Designing a nanobody against a bacterial secretion system sorting domain

The target is a bacterial secretion system C-terminal sorting domain-containing protein, possibly just one domain of it: MEKIYDALLAGDPSDAVVASEYILGSAYPNPFNPETSLTLALPQTARADVIVYNAMGRQVAVLNQGILPAGQHNLVFNGSNLSSGVYFVTAQIAGQTSQVQKIVLMK

The starting nanobody, numbered sequentially along its chain, is: QVQLQESGGGLVQAGGSLRLSCAASGSSSNFALMGWYRQAPGKQRELVAAIFLVGMALYANSVKGRFTISRDNAANTVYLQMNSLKPEDTAVYYCNVIRFDDISDNADYWGQGTQVTVSS

All structures and changes in binding described here come from computation, not measurement.

The first variant changes the binder's Val54 to Asn in CDR2, where the valine rests against the target's Met56. Predicted binding is much stronger. Asn54 lies against the target's Met56 and Gly57 and hydrogen bonds to their backbone, while its own main chain also bonds to that of Met56. This target loop offers polar backbone groups, which an amide can probably satisfy as valine cannot. The variant becomes the current lead.

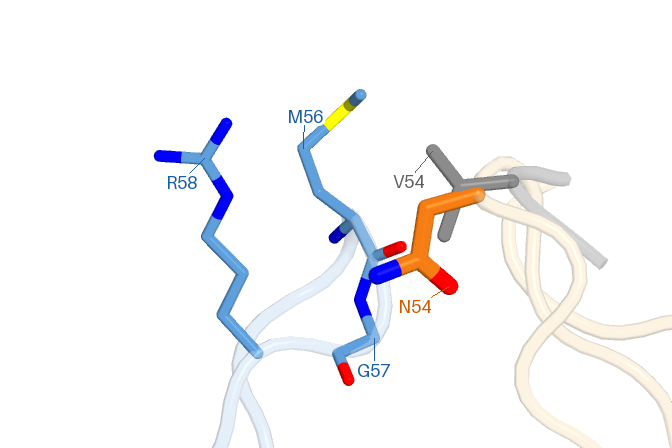
Val54 to Asn beside the target's Met56, Gly57 and Arg58, with the old side chain gray, the new one orange and target residues blue. Each close-up shows one of several predicted models, with close polar atoms joined by dashes; the text goes by what most predictions agree on, which may be fewer bonds.

Next come Ala32 to Ser in CDR1 and Leu53 to Ile in CDR2. The alanine touches the target's Ala55 and Phe88, and the leucine its Met56. Together the mutations are predicted to boost binding. Both positions keep their contacts, and Ser32 adds a hydrogen bond to the backbone of the target's Ala55. That bond is a plausible explanation, although neither mutation is tested alone. Both enter the current lead.

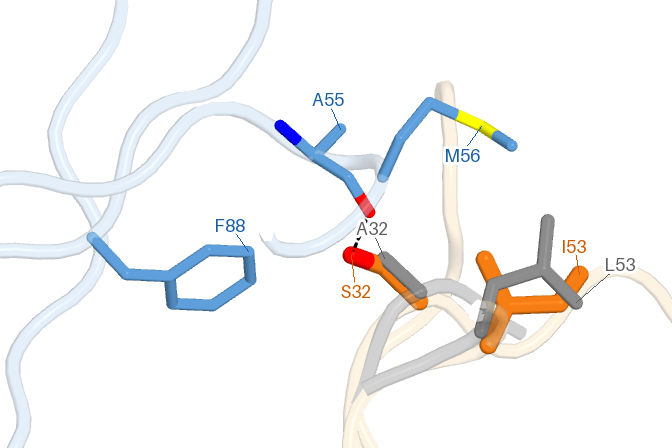
Ala32 to Ser and Leu53 to Ile, with the target's Ala55, Met56 and Phe88.

Another variant pairs Phe52 to Ser with Ile53 to Val, both in CDR2. The binder's Phe52 sits against the target's Tyr53, Met56, Gly57 and Phe88, while Ile53 touches only Met56. Predicted binding is far weaker, and the nanobody cannot be placed reliably on the target. Losing a large ring from a hydrophobic patch could be responsible, but this pair cannot separate the effects. Neither mutation is kept.

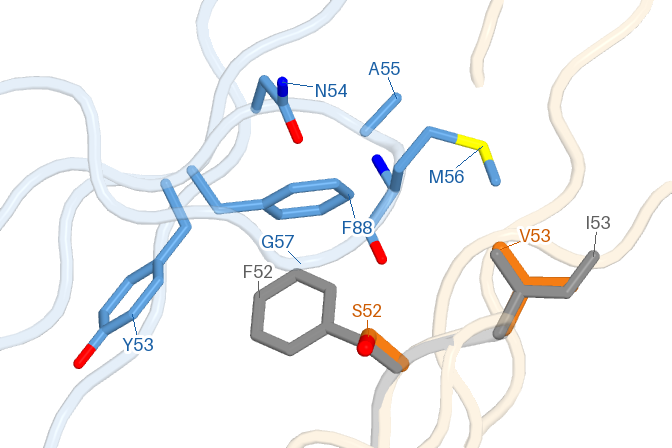
Phe52 to Ser and Ile53 to Val, overlaid on the earlier pose near the target's Tyr53, Met56, Gly57 and Phe88.

Asn54 to His is tried with Leu58 to Met, also in CDR2. The asparagine bonds to the target's loop backbone, and the leucine contacts the target's Thr90. This combination is predicted to diminish binding sharply. His54 still touches the target's Met56 but makes none of the hydrogen bonds, and the binder's Phe52 loses that methionine. Met58 reaches the target's Val100 as well as Thr90, and the binder's Glu46 bonds to the target's Thr97, but CDR3 backbone bonds to the target's Lys102 disappear. The lost loop bonds may matter most, though the mutations are not separated. Both are dropped.

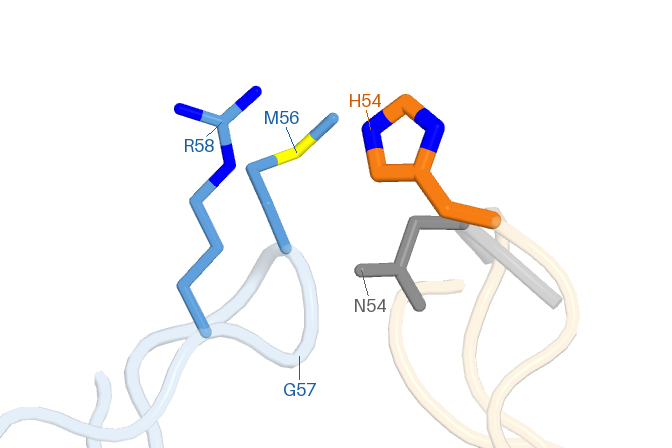
Asn54 to His beside the target's Met56, Gly57 and Arg58.

The binder's Phe52, lying on the patch around the target's Tyr53 and Phe88, now changes alone to His. Predicted binding is much weaker, and no dependable arrangement of the complex emerges. Histidine is aromatic but smaller and more polar, so a ring as such seems insufficient here. Phe52 stays.

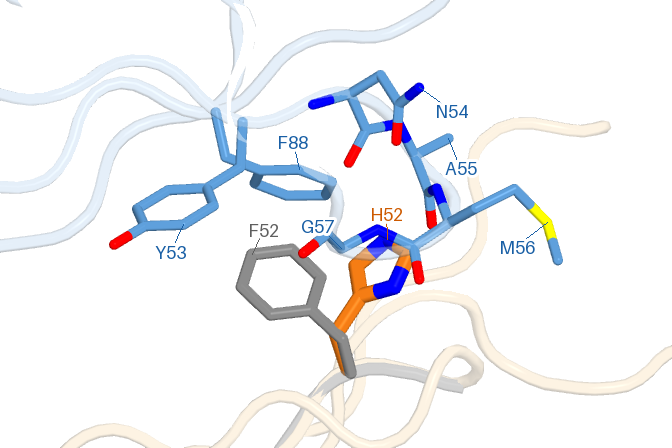
Phe52 to His, overlaid on the earlier pose near the target's Tyr53, Met56, Gly57 and Phe88.

Ile53 to Val, on its own, shortens a binder side chain that touches the target's Met56. Predicted binding is essentially unchanged. Valine keeps the contact, which suggests that Ser52 was the damaging half of the earlier pair. The current lead retains Ile53.

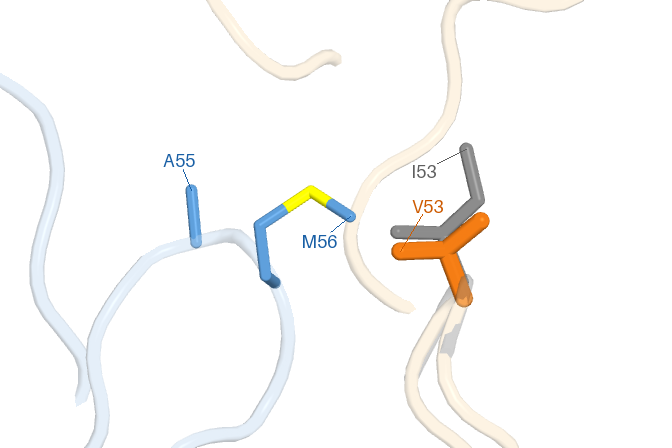
Ile53 to Val near the target's Ala55 and Met56.

The next variant combines Asn54 to Ala with Ile98 to Tyr in CDR3. The asparagine bonds to the backbone of the target's Met56 and Gly57, and the isoleucine meets its Phe88. The pair is predicted to diminish binding. Ala54 only grazes Met56, and the binder's Ser32 loses its bond to the target's Ala55, while Tyr98 contacts both Phe88 and Lys102 on the target. Weaker anchoring of the loop is a likely cause, but tyrosine's own effect is unknown. Neither is carried forward.

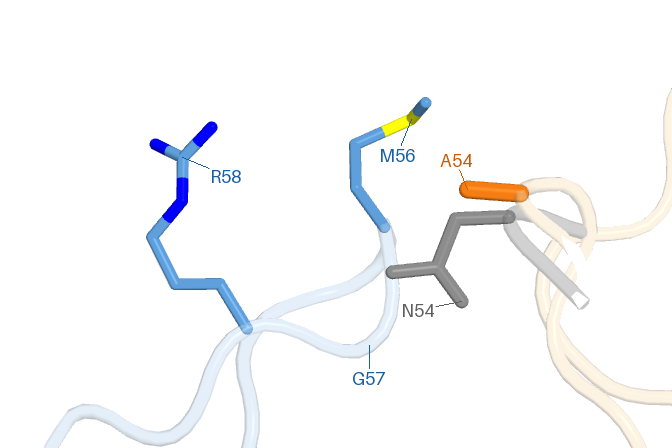
Asn54 to Ala beside the target's Met56, Gly57 and Arg58.

Ile53 to Ala removes most of the binder side chain that leans on the target's Met56. Predicted binding stays about level. Alanine hardly reaches the methionine, and the binder's Asp105 loses its backbone bond to the target's Lys102, so neither contact appears essential. The current lead is unchanged.

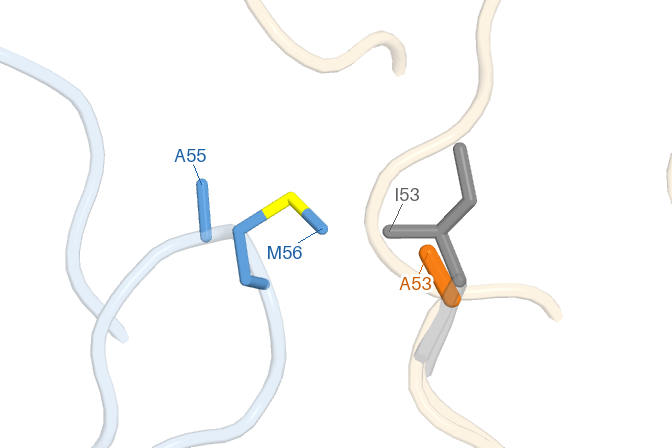
Ile53 to Ala near the target's Ala55 and Met56.

Phe52 to Pro replaces the binder ring that contacts the target's Tyr53, Met56, Gly57 and Phe88. A large drop in binding is predicted, with no trustworthy placement of the nanobody. Proline probably covers too little of this patch, and its constrained backbone may also distort CDR2. It is discarded.

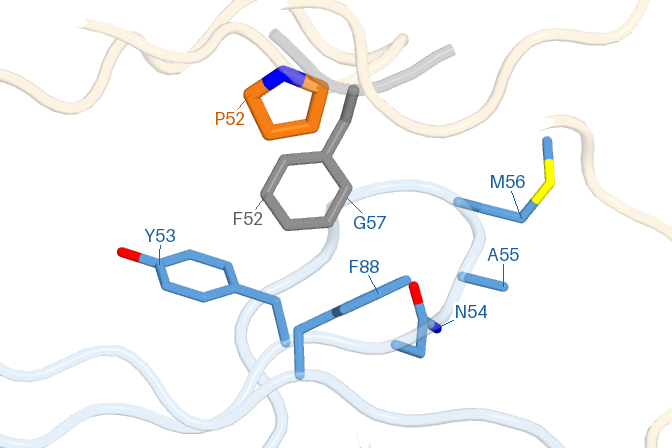
Phe52 to Pro, shown with the target's Tyr53, Met56, Gly57 and Phe88.

Phe52 to Tyr adds a hydroxyl to that same ring, between the target's loop and its Phe88. Predicted binding is far weaker. Tyr52 touches the same target residues, but the binder loses Ser32's bond to the target's Ala55 and Asn54's main-chain bond to the target's Met56. In CDR3, Ser104 replaces Asp105 in bonding to the target's Lys102. The hydroxyl may fit poorly and shift neighbouring residues, so this site seems to require phenylalanine's particular size and nonpolar character. Phe52 remains.

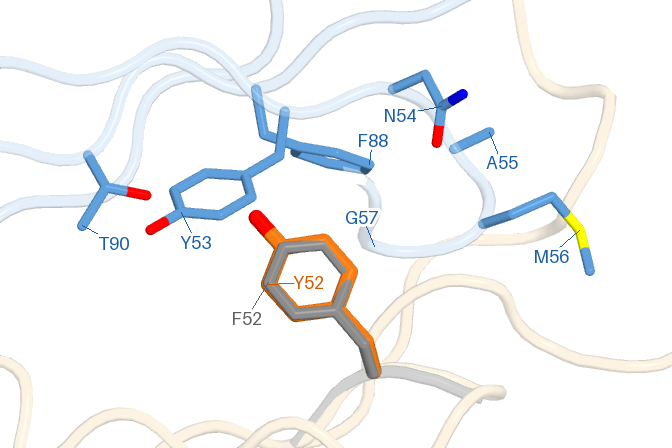
Phe52 to Tyr near the target's Tyr53, Met56, Gly57, Phe88 and Thr90, with the old binder overlaid on the new pose.

Ser32 to Val alters the CDR1 residue that bonds to the target's Ala55 and touches its Phe88. The mutation is predicted to diminish binding greatly. Valine contacts both residues but has no hydroxyl for the bond. Also lost are Asn54's main-chain bond and Phe100's contact with the target's Met56, and Asp102's bond to the target's Lys102. A branched side chain probably crowds a spot suited to small ones, so Ser32 is retained.

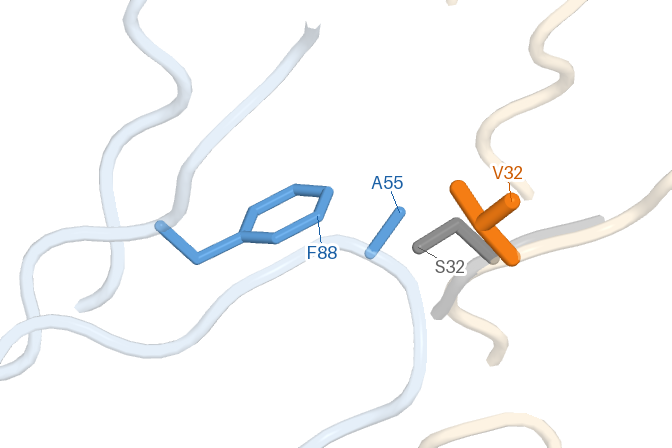
Ser32 to Val with the target's Ala55 and Phe88.

Leu33 to Ile in CDR1 comes with Asp105 to Ala in CDR3. The leucine rests on the target's Phe88, and the aspartate's backbone bonds to the target's Lys102. Predicted binding is weaker. Ile33 still meets Phe88, and although Ala105 scarcely touches Lys102, the binder's Ser104 now bonds to it. These contacts do not clearly explain the decline, and both mutations are set aside.

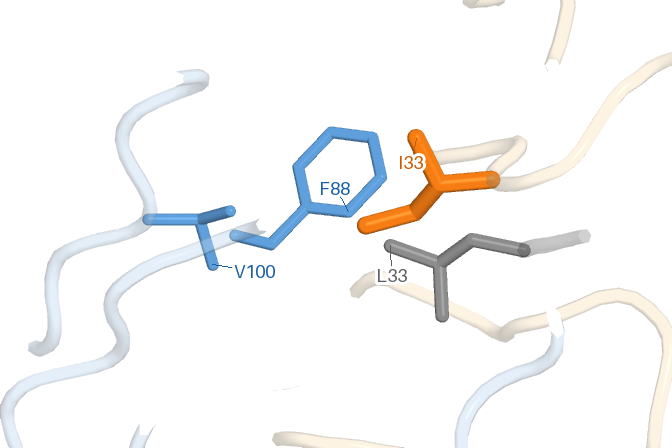
Leu33 to Ile near the target's Phe88 and Val100.

The binder's Asp105, with its backbone bond to the target's Lys102, then changes alone to Thr. No real difference in binding is predicted. Thr105 just brushes the target's Asn30 and Pro31, and the binder's Ser104 again takes over the bond. Aspartate thus looks dispensable, which hints that Ile33 caused the previous decline, though Ala105 is never tested alone. The current lead keeps Asp105.

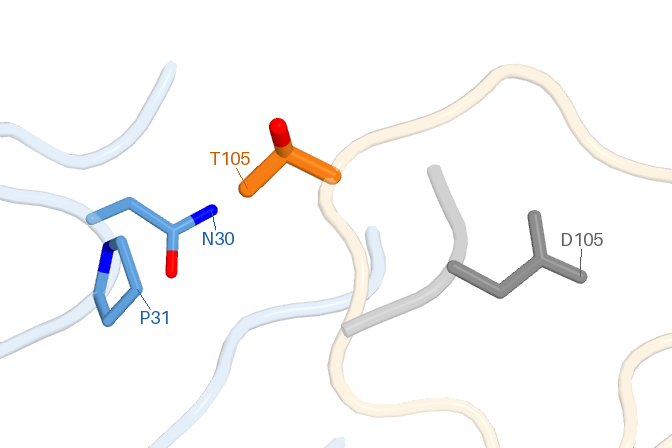
Asp105 to Thr near the target's Asn30 and Pro31, with the old binder overlaid on the new pose.

Leu58 to Glu is paired with Phe100 to Tyr in CDR3. The leucine contacts the target's Thr90, and the phenylalanine its Ala55 and Met56. Predicted binding is much weaker, and the binding position becomes uncertain. Both mutations add polarity to nonpolar contacts, so either could be responsible. Neither is adopted.

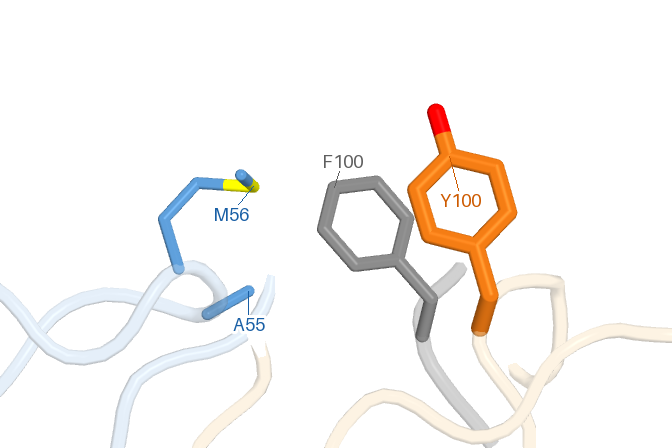
Phe100 to Tyr, overlaid on the earlier pose near the target's Ala55 and Met56.

Leu33 to Gly removes a binder side chain that lies on the target's Phe88. This is predicted to diminish binding severely, leaving no reliable model of the complex. Glycine presumably opens a gap beside the ring and may loosen CDR1. Leu33 stays.

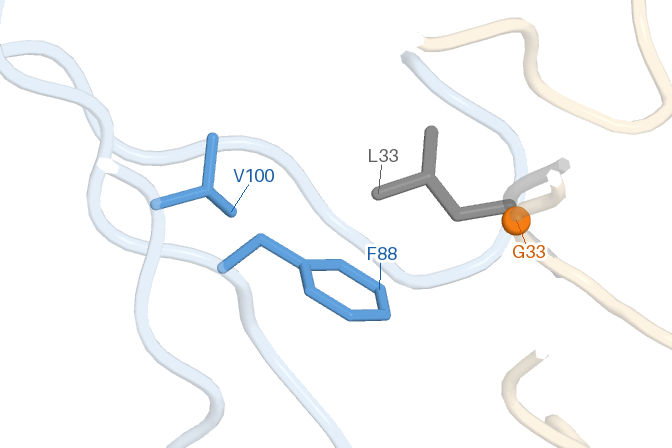
Leu33 to Gly near the target's Phe88 and Val100.

Ile103 to Leu reshapes a CDR3 side chain that touches the target's Val104. Predicted binding is much the same. Leucine keeps that contact and reaches the target's Gly85, while the binder's Asp102 and Asp105 lose their backbone bonds to the target's Lys102. The gains and losses may cancel, or may each be minor. Ile103 remains in the current lead.

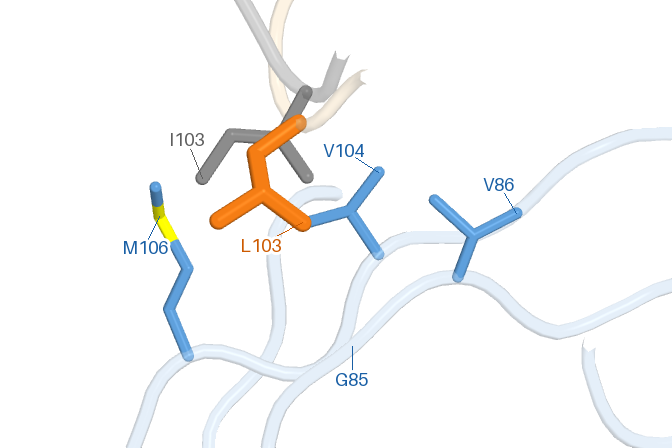
Ile103 to Leu with the target's Gly85, Val86, Val104 and Met106.

Asn54 to Asp and Phe100 to Trp change two binder residues at the target's loop, one bonding to Met56 and Gly57, the other touching Ala55 and Met56. Predicted binding is far weaker. Asp54 makes only glancing contact with the target's Met56, Gly57 and Arg58, as does Trp100 with its Ala55 and Val86. The binder's Ser32 and Asp105 also lose their hydrogen bonds. A charged aspartate side chain cannot donate to backbone carbonyls, and tryptophan may be too bulky, but their shares are unknown. Both are rejected.

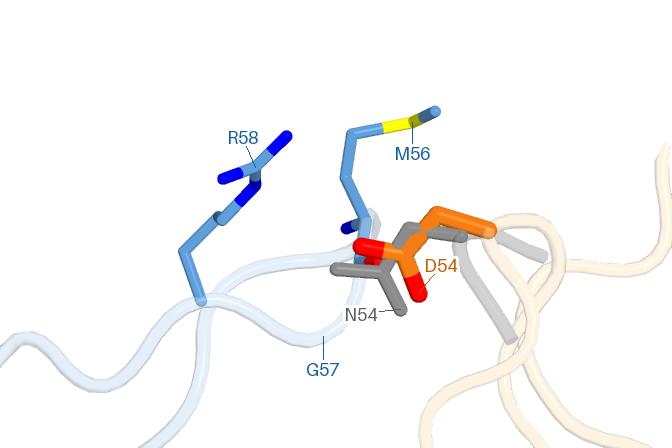
Asn54 to Asp beside the target's Met56, Gly57 and Arg58.

Asn30 to Arg changes a binder CDR1 residue with no consistent contact with the target. The mutation is predicted to boost binding. Arg30 makes no lasting contact either, but the binder's Asp101 now touches the target's Ala55 and bonds to the backbone of its Val86, and Ser104 replaces Asp105 at the target's Lys102. Arginine may act indirectly by repositioning the acidic CDR3, though the contacts do not establish how. This variant becomes the current lead.

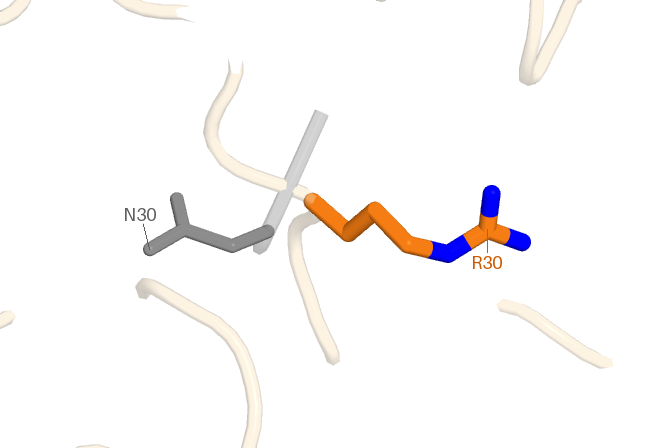
Asn30 to Arg, with no target residue close enough to be drawn.

The best design overall carries Asn30 to Arg, Ala32 to Ser, Leu53 to Ile and Val54 to Asn. Its interface is modelled with confidence, and its predicted binding is much stronger than at the start. Its sequence is: QVQLQESGGGLVQAGGSLRLSCAASGSSSRFSLMGWYRQAPGKQRELVAAIFINGMALYANSVKGRFTISRDNAANTVYLQMNSLKPEDTAVYYCNVIRFDDISDNADYWGQGTQVTVSS

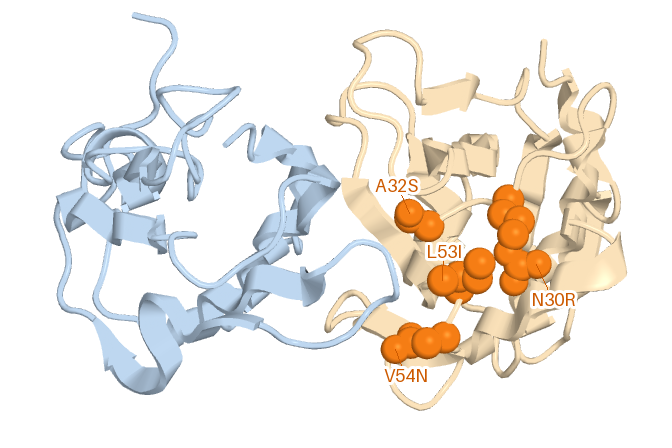
The final complex, with the target pale blue, the binder pale orange and side chains that differ from the start as orange spheres.

Against this target, the predictions favor a binder that covers the hydrophobic patch around the target's Tyr53 and Phe88 while hydrogen bonding to the backbone of its loop from Ala55 to Gly57. On the binder, that means phenylalanine at 52 and leucine at 33 for the patch, and for the loop a neutral amide, asparagine, at 54 and a small side chain, probably best serine, at 32. Arginine at 30 helps, apparently indirectly. Leu58, Ile98 and Phe100 are reasonable nonpolar choices, though they are only changed alongside other residues, while positions 53, 103 and 105 tolerate the single mutations tried. The predictions argue against replacing Phe52, even with another aromatic residue, and against valine at 32, glycine at 33 and side chains at 54 that give up the backbone bonds.